The target was a DUF86 domain-containing protein. The site of interest combined helical surfaces with an adjoining loop, and the binder was a 94-residue minibinder.

Target sequence: MPRSDSERLEDALAAAQAAVSFAGALTLDELRADHLTLAALKYELLVLGEAVGGLSDSVRQSAPDLPWSQLRGLRNVVTHEYFRVSPSILHQVVTVDLPALIPRLDVLLDERQRYA

Starting binder: MKKYERGYEEMDEEERELYEELKEIAEEKVGIEGFEEVVEAFVEFANGEVSYEEIKEKNPEYEDVFDFIYEKYPGSYLSLLYVIDIMDAVLEEQ

Predicted structure:
């Protein structure tokens, strides 16, 4: 059975939370020096992007203020050659963008499970 | 490694719209060499090496292009990554 939109939202939320858990309290210098954590962060960003990429149009249209295209794009920056982007911008994503995103994903998932 | 197959064929409709706008800038406003300079400046900004005002001061001939791109995607590092990824796809067609 293919994963449902709710299951994919659960995957996205869990991946965002894991990324923040792994790296969100690190300084940039600490992240640069911790190759294992950097690899784990990239994996979670890949999982997040893949989960968002699998969501139906109806989910994305129900919350159009979320950055769906940008989130799906994460799978490109972590699974292909990184041409120009350093750990610096990934650090900003995990310390600034994802913490702001997580409560919004949590609300959306709760709403869909409540009205399923 | 084939550049073009990875970029455009994997894009959704919104990504393709941004791609075409950026391609128009590259072809009609600044030329491909100018677009490379725009991309490099944005990468430096995104990586925290310089401020947005600094890239405009260093490259005053591109100020309107920087502002056009920046106004489309204000305020988040996710958006900067996204724009840079699409800009690289435009360059890879060359």
């Amino acid at each position: 059975m293919p994963r449902s939109d709710s299951e994919r939202l659960e995957d996205a939320l869990a991946a965002a939370q894991a990324a923040v858990s792994f790296a969100g309290a690190l300084t940039l210098d600490e992240l640069r020096a911790d190759h294992l954590t950097l690899a784990a962060l990239k994996y979670e960003l890949l999982v997040l992007g893949e989960a968002v990429g699998g969501l139906s149009d109806s989910v994305r249209q129900s919350a159009p203020d979320l950055p769906w295209s940008q989130l799906r794009g994460l799978r490109n920056v972590v699974t292909h050659e990184y041409f120009r982007v350093s750990p610096s911008i990934l650090h900003q994503v995990v310390t600034v963008d994802l913490p702001a995103l997580i409560p919004r994903l949590d609300v959306l998932l709760d709403e869909r499970q409540r009205y399923a | 490694m084939k550049k073009y197959e990875r970029g455009y064929e994997e894009m959704d409709e919104e990504e393709r719209e941004l791609y075409e706008e950026l391609k128009e800038i590259a072809e009609e406003k600044v030329g491909i060499e100018g677009f490379e300079e725009v991309v490099e400046a944005f990468v430096e900004f995104a990586n925290g090496e310089v401020s947005y005002e600094e890239i405009k001061e260093k490259n005053p001939e591109y100020e309107d292009v920087f502002d056009f791109i920046y106004e489309k995607y204000p305020g988040s590092y996710l958006s900067l990554l996204y724009v840079i990824d699409i800009m690289d796809a435009v360059l890879e067609e060359q």

The structures and binding effects described here all came from prediction, and none was measured. Each design was made from the current lead, initially the starting binder, and compared with it.

The first design combined p.Asp12Gln, p.Tyr77Arg and p.Leu78Tyr. Binder Asp12 had formed a salt bridge with target Arg72. In the binder's fifth helix, Tyr77 had rested against target Gln92, Val96 and Asp97, and Leu78 against target Leu71, Leu74, Val93 and Asp97. Predicted binding was greatly reduced, and no reliable pose emerged. Losing a charge pair while disturbing a largely hydrophobic patch may have been too much, though the three effects could not be separated.

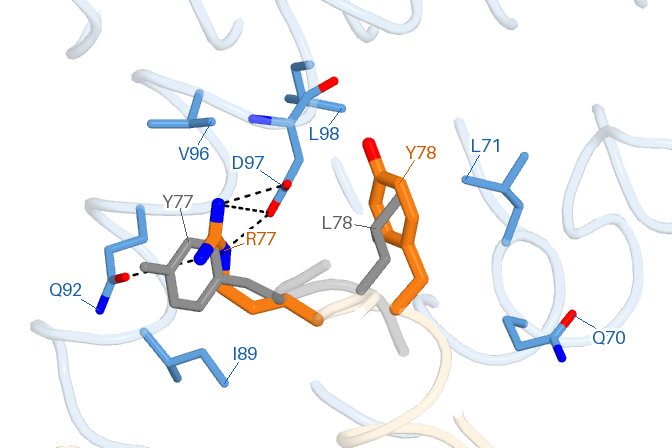
The p.Leu78Tyr and p.Tyr77Arg mutations near target Leu71, Gln92, Val96 and Asp97, with old side chains gray, new ones orange and target residues blue. Each close-up shows one of several predicted models, with close polar atoms joined by dashes; a bond that most other predictions lack is treated as absent in the text.

Next came p.Glu40Asp, in the binder's second helix, where the glutamate had only grazed target Arg84. This left predicted binding essentially unchanged. The aspartate formed a salt bridge with Arg84, but binder Asp88 lost its packing against that arginine, so gain and loss may have cancelled.

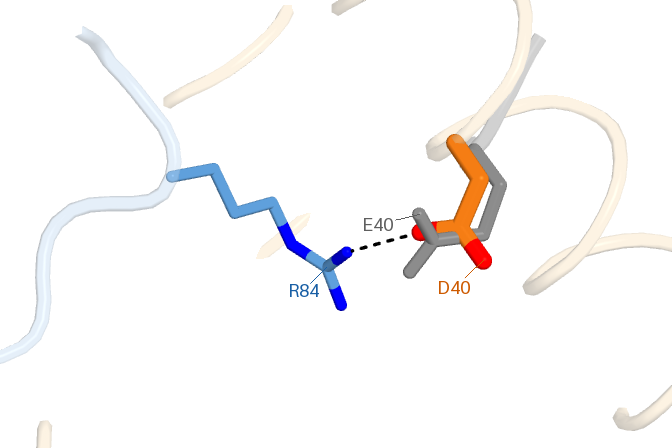
The p.Glu40Asp mutation beside target Arg84.

The third design paired p.Glu14Gln with p.Ala46Asp. Binder Glu14 had hydrogen-bonded to target Ser69, while Ala46 had brushed target Ile89. The result was a large reduction in predicted binding, with no dependable pose. A carboxylate beside isoleucine could have been costly, as could neutralizing the serine's partner.

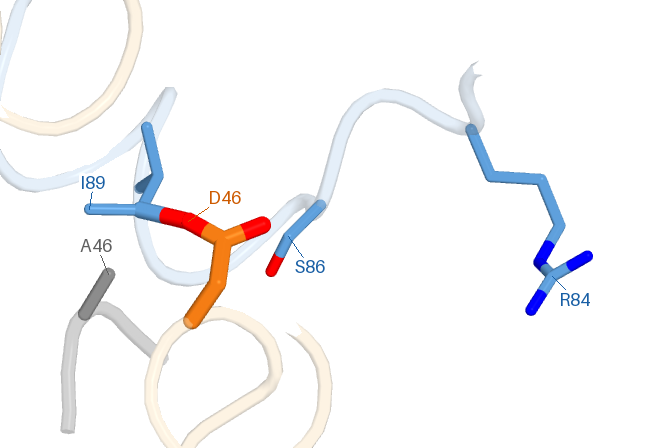
The p.Ala46Asp mutation near target Arg84, Ser86 and Ile89.

In p.Asn47Ser with p.Tyr77Phe, the binder's aromatic contact with target Gln92, Val96 and Asp97 was revisited. Asn47, in the second helix, had hydrogen-bonded to target Ser86 and the Arg84 backbone, and through its own backbone to Ser88. Predicted binding was reduced. Phenylalanine kept the tyrosine's contacts, whereas serine kept only the backbone bond, suggesting that it was too short to reach the target loop.

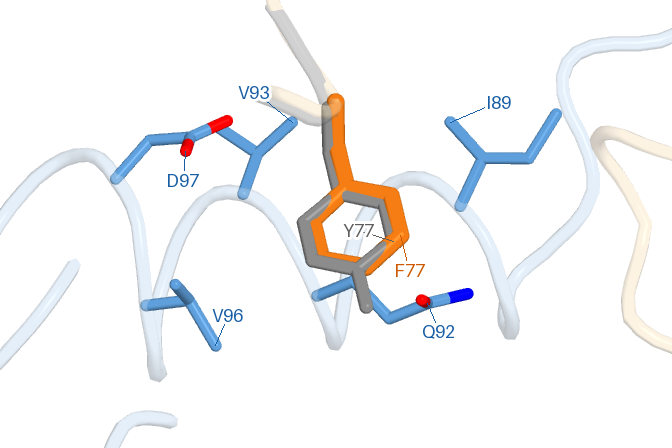
The p.Tyr77Phe mutation near target Gln92, Val96 and Asp97.

The single mutation p.Leu78Arg replaced the binder leucine that had nestled among target Leu71, Leu74 and Val93. On its own, it sharply reduced predicted binding, and the model found no trustworthy pose. Although target Asp97 lay nearby, this hydrophobic pocket probably could not accommodate a long, charged side chain.

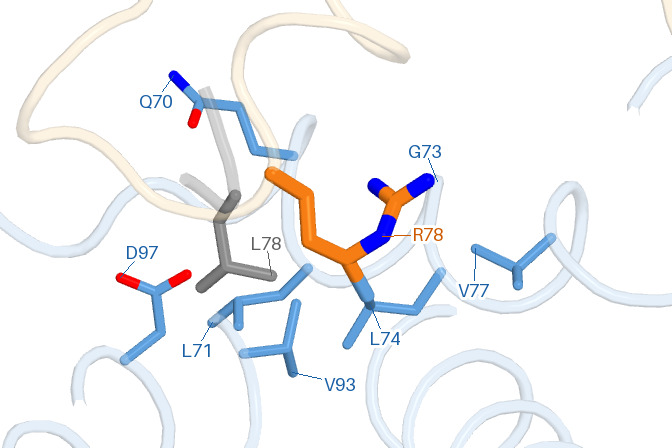
The p.Leu78Arg mutation among target Leu71, Leu74, Val93 and Asp97.

The sixth design carried p.Glu5Ala, p.Tyr82Phe and p.Asp85Asn. Binder Glu5, in the N-terminal loop, had made no lasting contact. In the fifth helix, Tyr82 had lain against target Ser69 and Gln70, and Asp85 had hydrogen-bonded to target Asn76. Predicted binding was improved, and this became the current lead.

Ala5 stayed clear of the target, and Phe82 kept both contacts. Asn85 packed against target Asn76 and hydrogen-bonded to the Gly73 backbone, while binder Glu14 gained packing on target Ser69. An amide can donate a hydrogen bond to a backbone carbonyl, which a charged aspartate cannot. That may have helped, but no mutation here was tested alone.

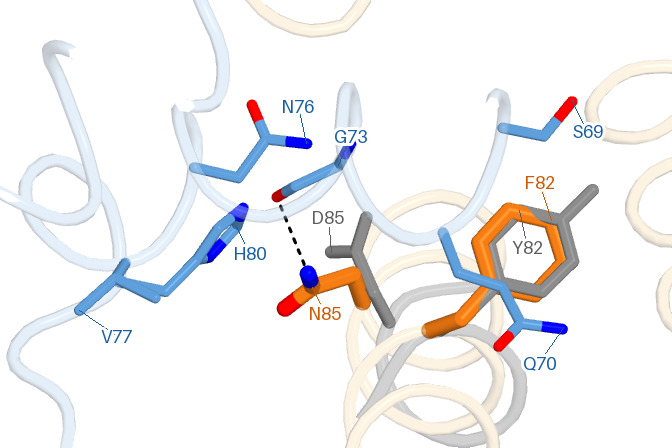
The p.Asp85Asn and p.Tyr82Phe mutations near target Ser69, Gln70, Gly73 and Asn76.

Then p.Met11Glu, p.Glu14Lys and p.Phe82Leu were introduced together. Binder Met11 had lightly touched target Arg72, Glu14 had engaged target Ser69, and Phe82 had covered target Ser69 and Gln70. The combination greatly reduced predicted binding. Leu82 retained both partners, but neither Glu11 nor Lys14 held a steady contact, and binder Glu10 lost a backbone bond to target Arg72. Reversing a charge near this arginine-bearing surface was one plausible cause.

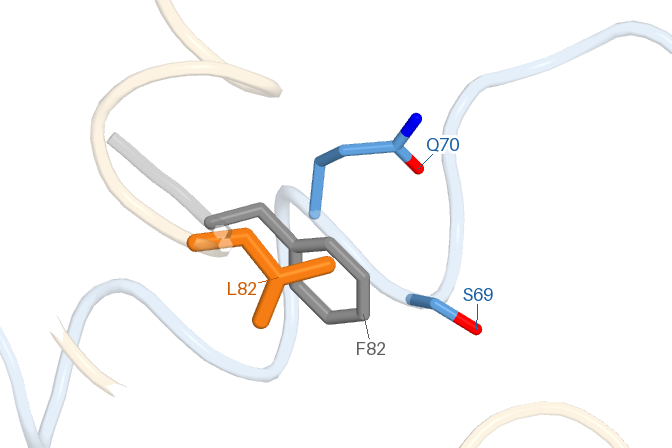
The p.Phe82Leu mutation beside target Ser69 and Gln70.

With p.Arg6Ile, the change fell on a binder loop residue that had no persistent target contact. An improvement in predicted binding followed, making this the current lead. The isoleucine only skimmed target Arg72 and Asn76. Elsewhere, binder Tyr4 gained packing on target Tyr82, and binder Leu81 and Asn85 on target Val77, although Asn85 lost its bond to target Gly73. The benefit may have been indirect, with removal of a positive charge letting the loop settle near the target's arginines.

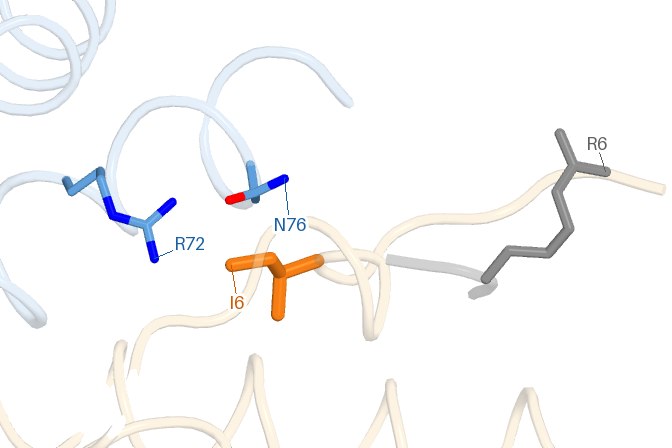
The p.Arg6Ile mutation near target Arg72 and Asn76, with the old binder overlaid on the new pose.

The ninth design joined p.Glu40Asp to p.Asp88Glu. Binder Glu40 now had no steady partner, while Asp88, in the fifth helix, had packed against target Arg84 and formed a salt bridge with it. Here predicted binding was reduced. Asp40 made no stable contact, and Glu88 lay against target Tyr82 instead of Arg84. Binder Ile84 also lost that arginine, pointing to a loosened hold on the target loop.

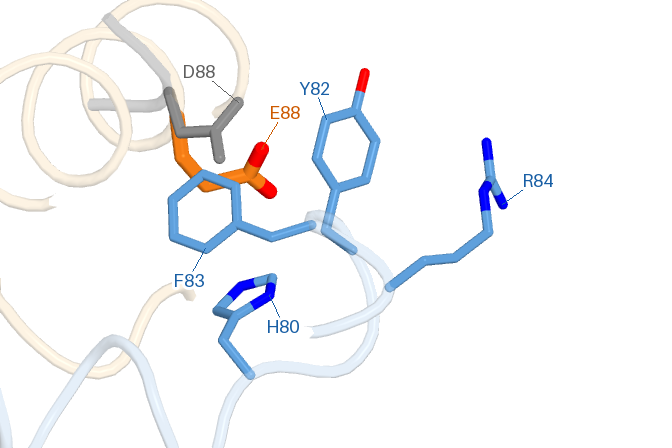
The p.Asp88Glu mutation near target His80, Tyr82, Phe83 and Arg84.

Another pairing put p.Asp88Glu with p.Val39Ala, changing both the binder's salt-bridge partner for target Arg84 and a valine at that arginine's fringe. Predicted binding was again reduced. Ala39 had no steady contact, and Glu88 moved onto target Tyr82 and Phe83. Binder Val43 and Leu91 also met target Phe83, but these gains apparently did not repay the loss of Arg84 contacts at binder positions 43, 84 and 88.

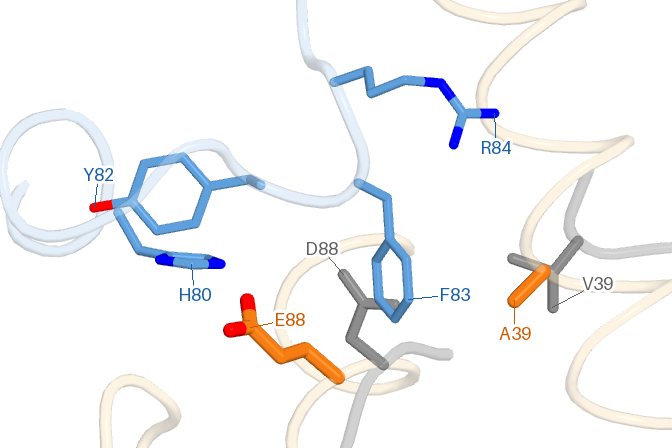
The p.Asp88Glu and p.Val39Ala mutations near target Tyr82, Phe83 and Arg84.

After that, p.Asp88Glu was tried alone, lengthening the acid that had paired with target Arg84. It was enough to reduce predicted binding. The glutamate hydrogen-bonded to target His80 and packed against His80 and Phe83. All three glutamate designs had lost the salt bridge despite keeping the charge, so aspartate's shorter reach seemed to matter.

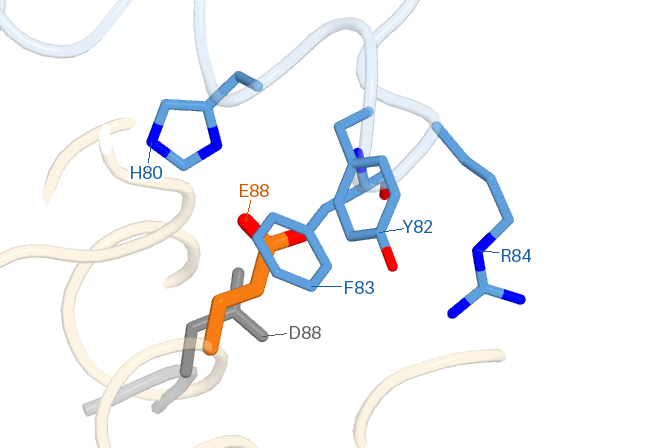
The p.Asp88Glu mutation alone, near target His80, Phe83 and Arg84.

The twelfth design combined p.Glu15Tyr, p.Leu78Ala and p.Leu81Val. Binder Glu15 had touched target Ser69 and formed a salt bridge with Arg72. Leu78 had filled its hydrophobic pocket, and Leu81 had contacted target Val77, Val85 and Ile89. Predicted binding was severely reduced, leaving no credible pose. Shrinking both leucines probably hollowed out the interface, though the lost acid could also have contributed.

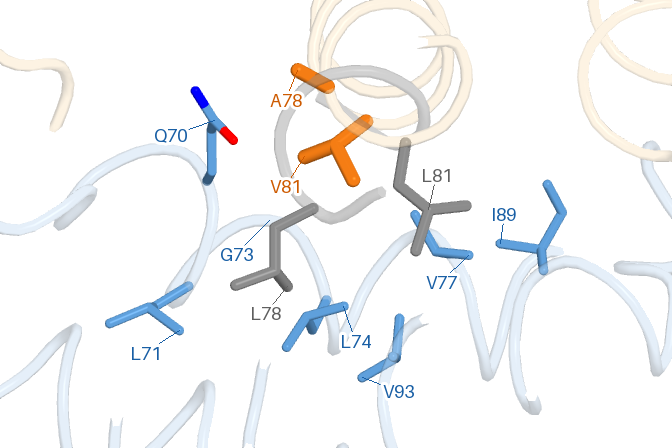
The p.Leu81Val and p.Leu78Ala mutations near target Leu71, Leu74, Val77, Ile89 and Val93.

In p.Ser76Arg with p.Asp88Val, a binder loop serine that had just reached target Gln70 and Asp97 changed along with the partner of target Arg84. A large reduction in predicted binding resulted. Arg76 formed a salt bridge with target Asp97, but Val88 touched only target His80. Binder Tyr77 also lost packing on target Asp97, and Leu78 on target Val93. The new charge pair seemingly could not offset the missing one and the disturbed packing.

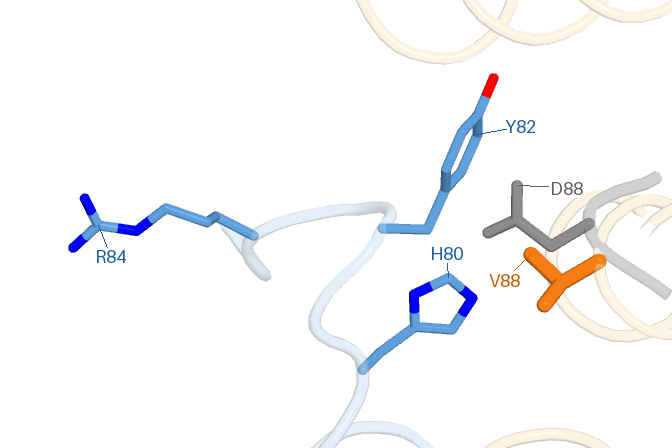
The p.Asp88Val mutation near target His80, Tyr82 and Arg84.

Then came p.Asp12Glu and p.Ser79Asn. In the current lead, binder Asp12 had hydrogen-bonded to target Ser69, and the backbone of Ser79, in the fifth helix, to target Gln70. Together they improved predicted binding, and the design became the current lead.

Glu12 formed salt bridges with both target Arg60 and Arg72, and Asn79 hydrogen-bonded to target Gln70. Binder Glu10 gained a salt bridge to target Arg75, Tyr4 reached target Phe83, and Asn85 bonded to target Asn76. A longer acid plausibly suited the gap between two arginines, although the credit could not be divided between the mutations.

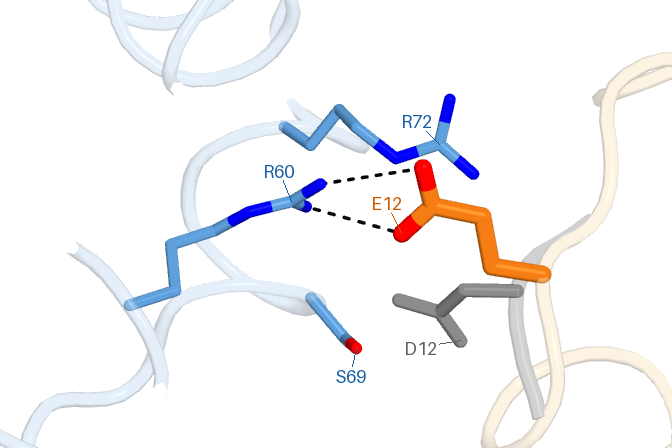
The p.Asp12Glu mutation near target Arg60, Ser69 and Arg72.

The pair p.Val39Ala and p.Val43Ala trimmed the binder's second helix, where Val39 had grazed target Arg84 and Val43 had packed against it. Predicted binding was about the same, so the current lead stayed. Both alanines made only glancing contact with the arginine, suggesting that the valines' bulk added little.

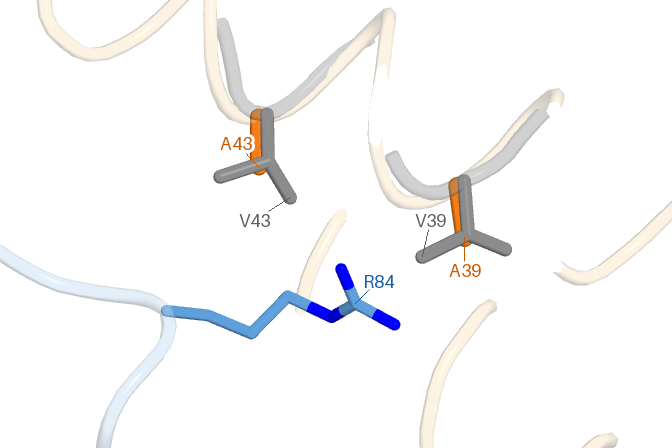
The p.Val43Ala and p.Val39Ala mutations beside target Arg84.

The mutation p.Tyr4Asp replaced a binder loop tyrosine that had lain across target Glu81, Tyr82 and Phe83. This reduced predicted binding. The aspartate made only faint contact with target Asn76 and Glu81, and binder Asn85 lost its hydrogen bond to target Asn76. Aromatic packing had likely been exchanged for an unfavorable meeting of two acids.

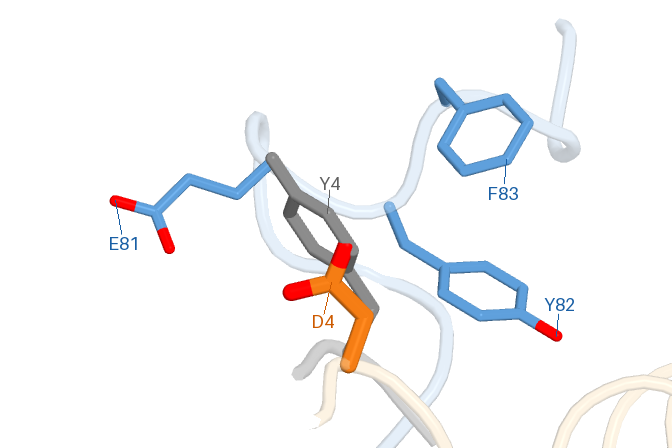
The p.Tyr4Asp mutation near target Glu81, Tyr82 and Phe83.

The best design overall was the fourteenth, carrying p.Glu5Ala, p.Arg6Ile, p.Asp12Glu, p.Ser79Asn, p.Tyr82Phe and p.Asp85Asn. Its predicted binding was greatly improved over the start, and its interface was modelled with confidence.

Final binder: MKKYAIGYEEMEEEERELYEELKEIAEEKVGIEGFEEVVEAFVEFANGEVSYEEIKEKNPEYEDVFDFIYEKYPGSYLNLLFVINIMDAVLEEQ

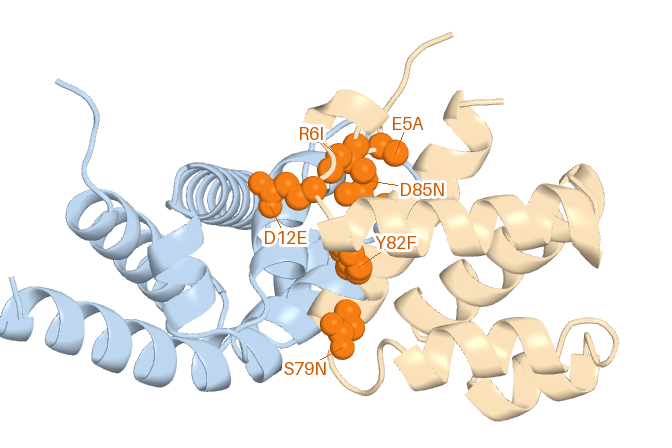
The final complex, with the target pale blue, the binder pale orange and side chains that differ from the start shown as orange spheres.

Taken together, the predictions favored a hydrophobic center on the binder's fifth helix: Leu78 against target Leu71, Leu74 and Val93, with Leu81 and an aromatic residue at 77 alongside. Around it, they favored binder Asp88 for target Arg84, Asn47 for the loop around target Ser86, and Tyr4 for target Tyr82 and Phe83. With evidence only from combined mutations, they also favored binder glutamates at 12, 14 and 15 facing target Arg60, Ser69 and Arg72, plus Asn79, Phe82 and Asn85 along the target helix. Isoleucine was preferred to arginine at binder position 6, while 39, 40 and 43 appeared tolerant of the smaller residues tried.

The changes to avoid in the binder, on these predictions, were a positive charge at 78, an acid at 4 and even a slightly longer acid at 88. Shrinking the central leucines, shortening Asn47, putting an acid at 46 or removing the charge of Glu14 also looked risky, though none was tested alone.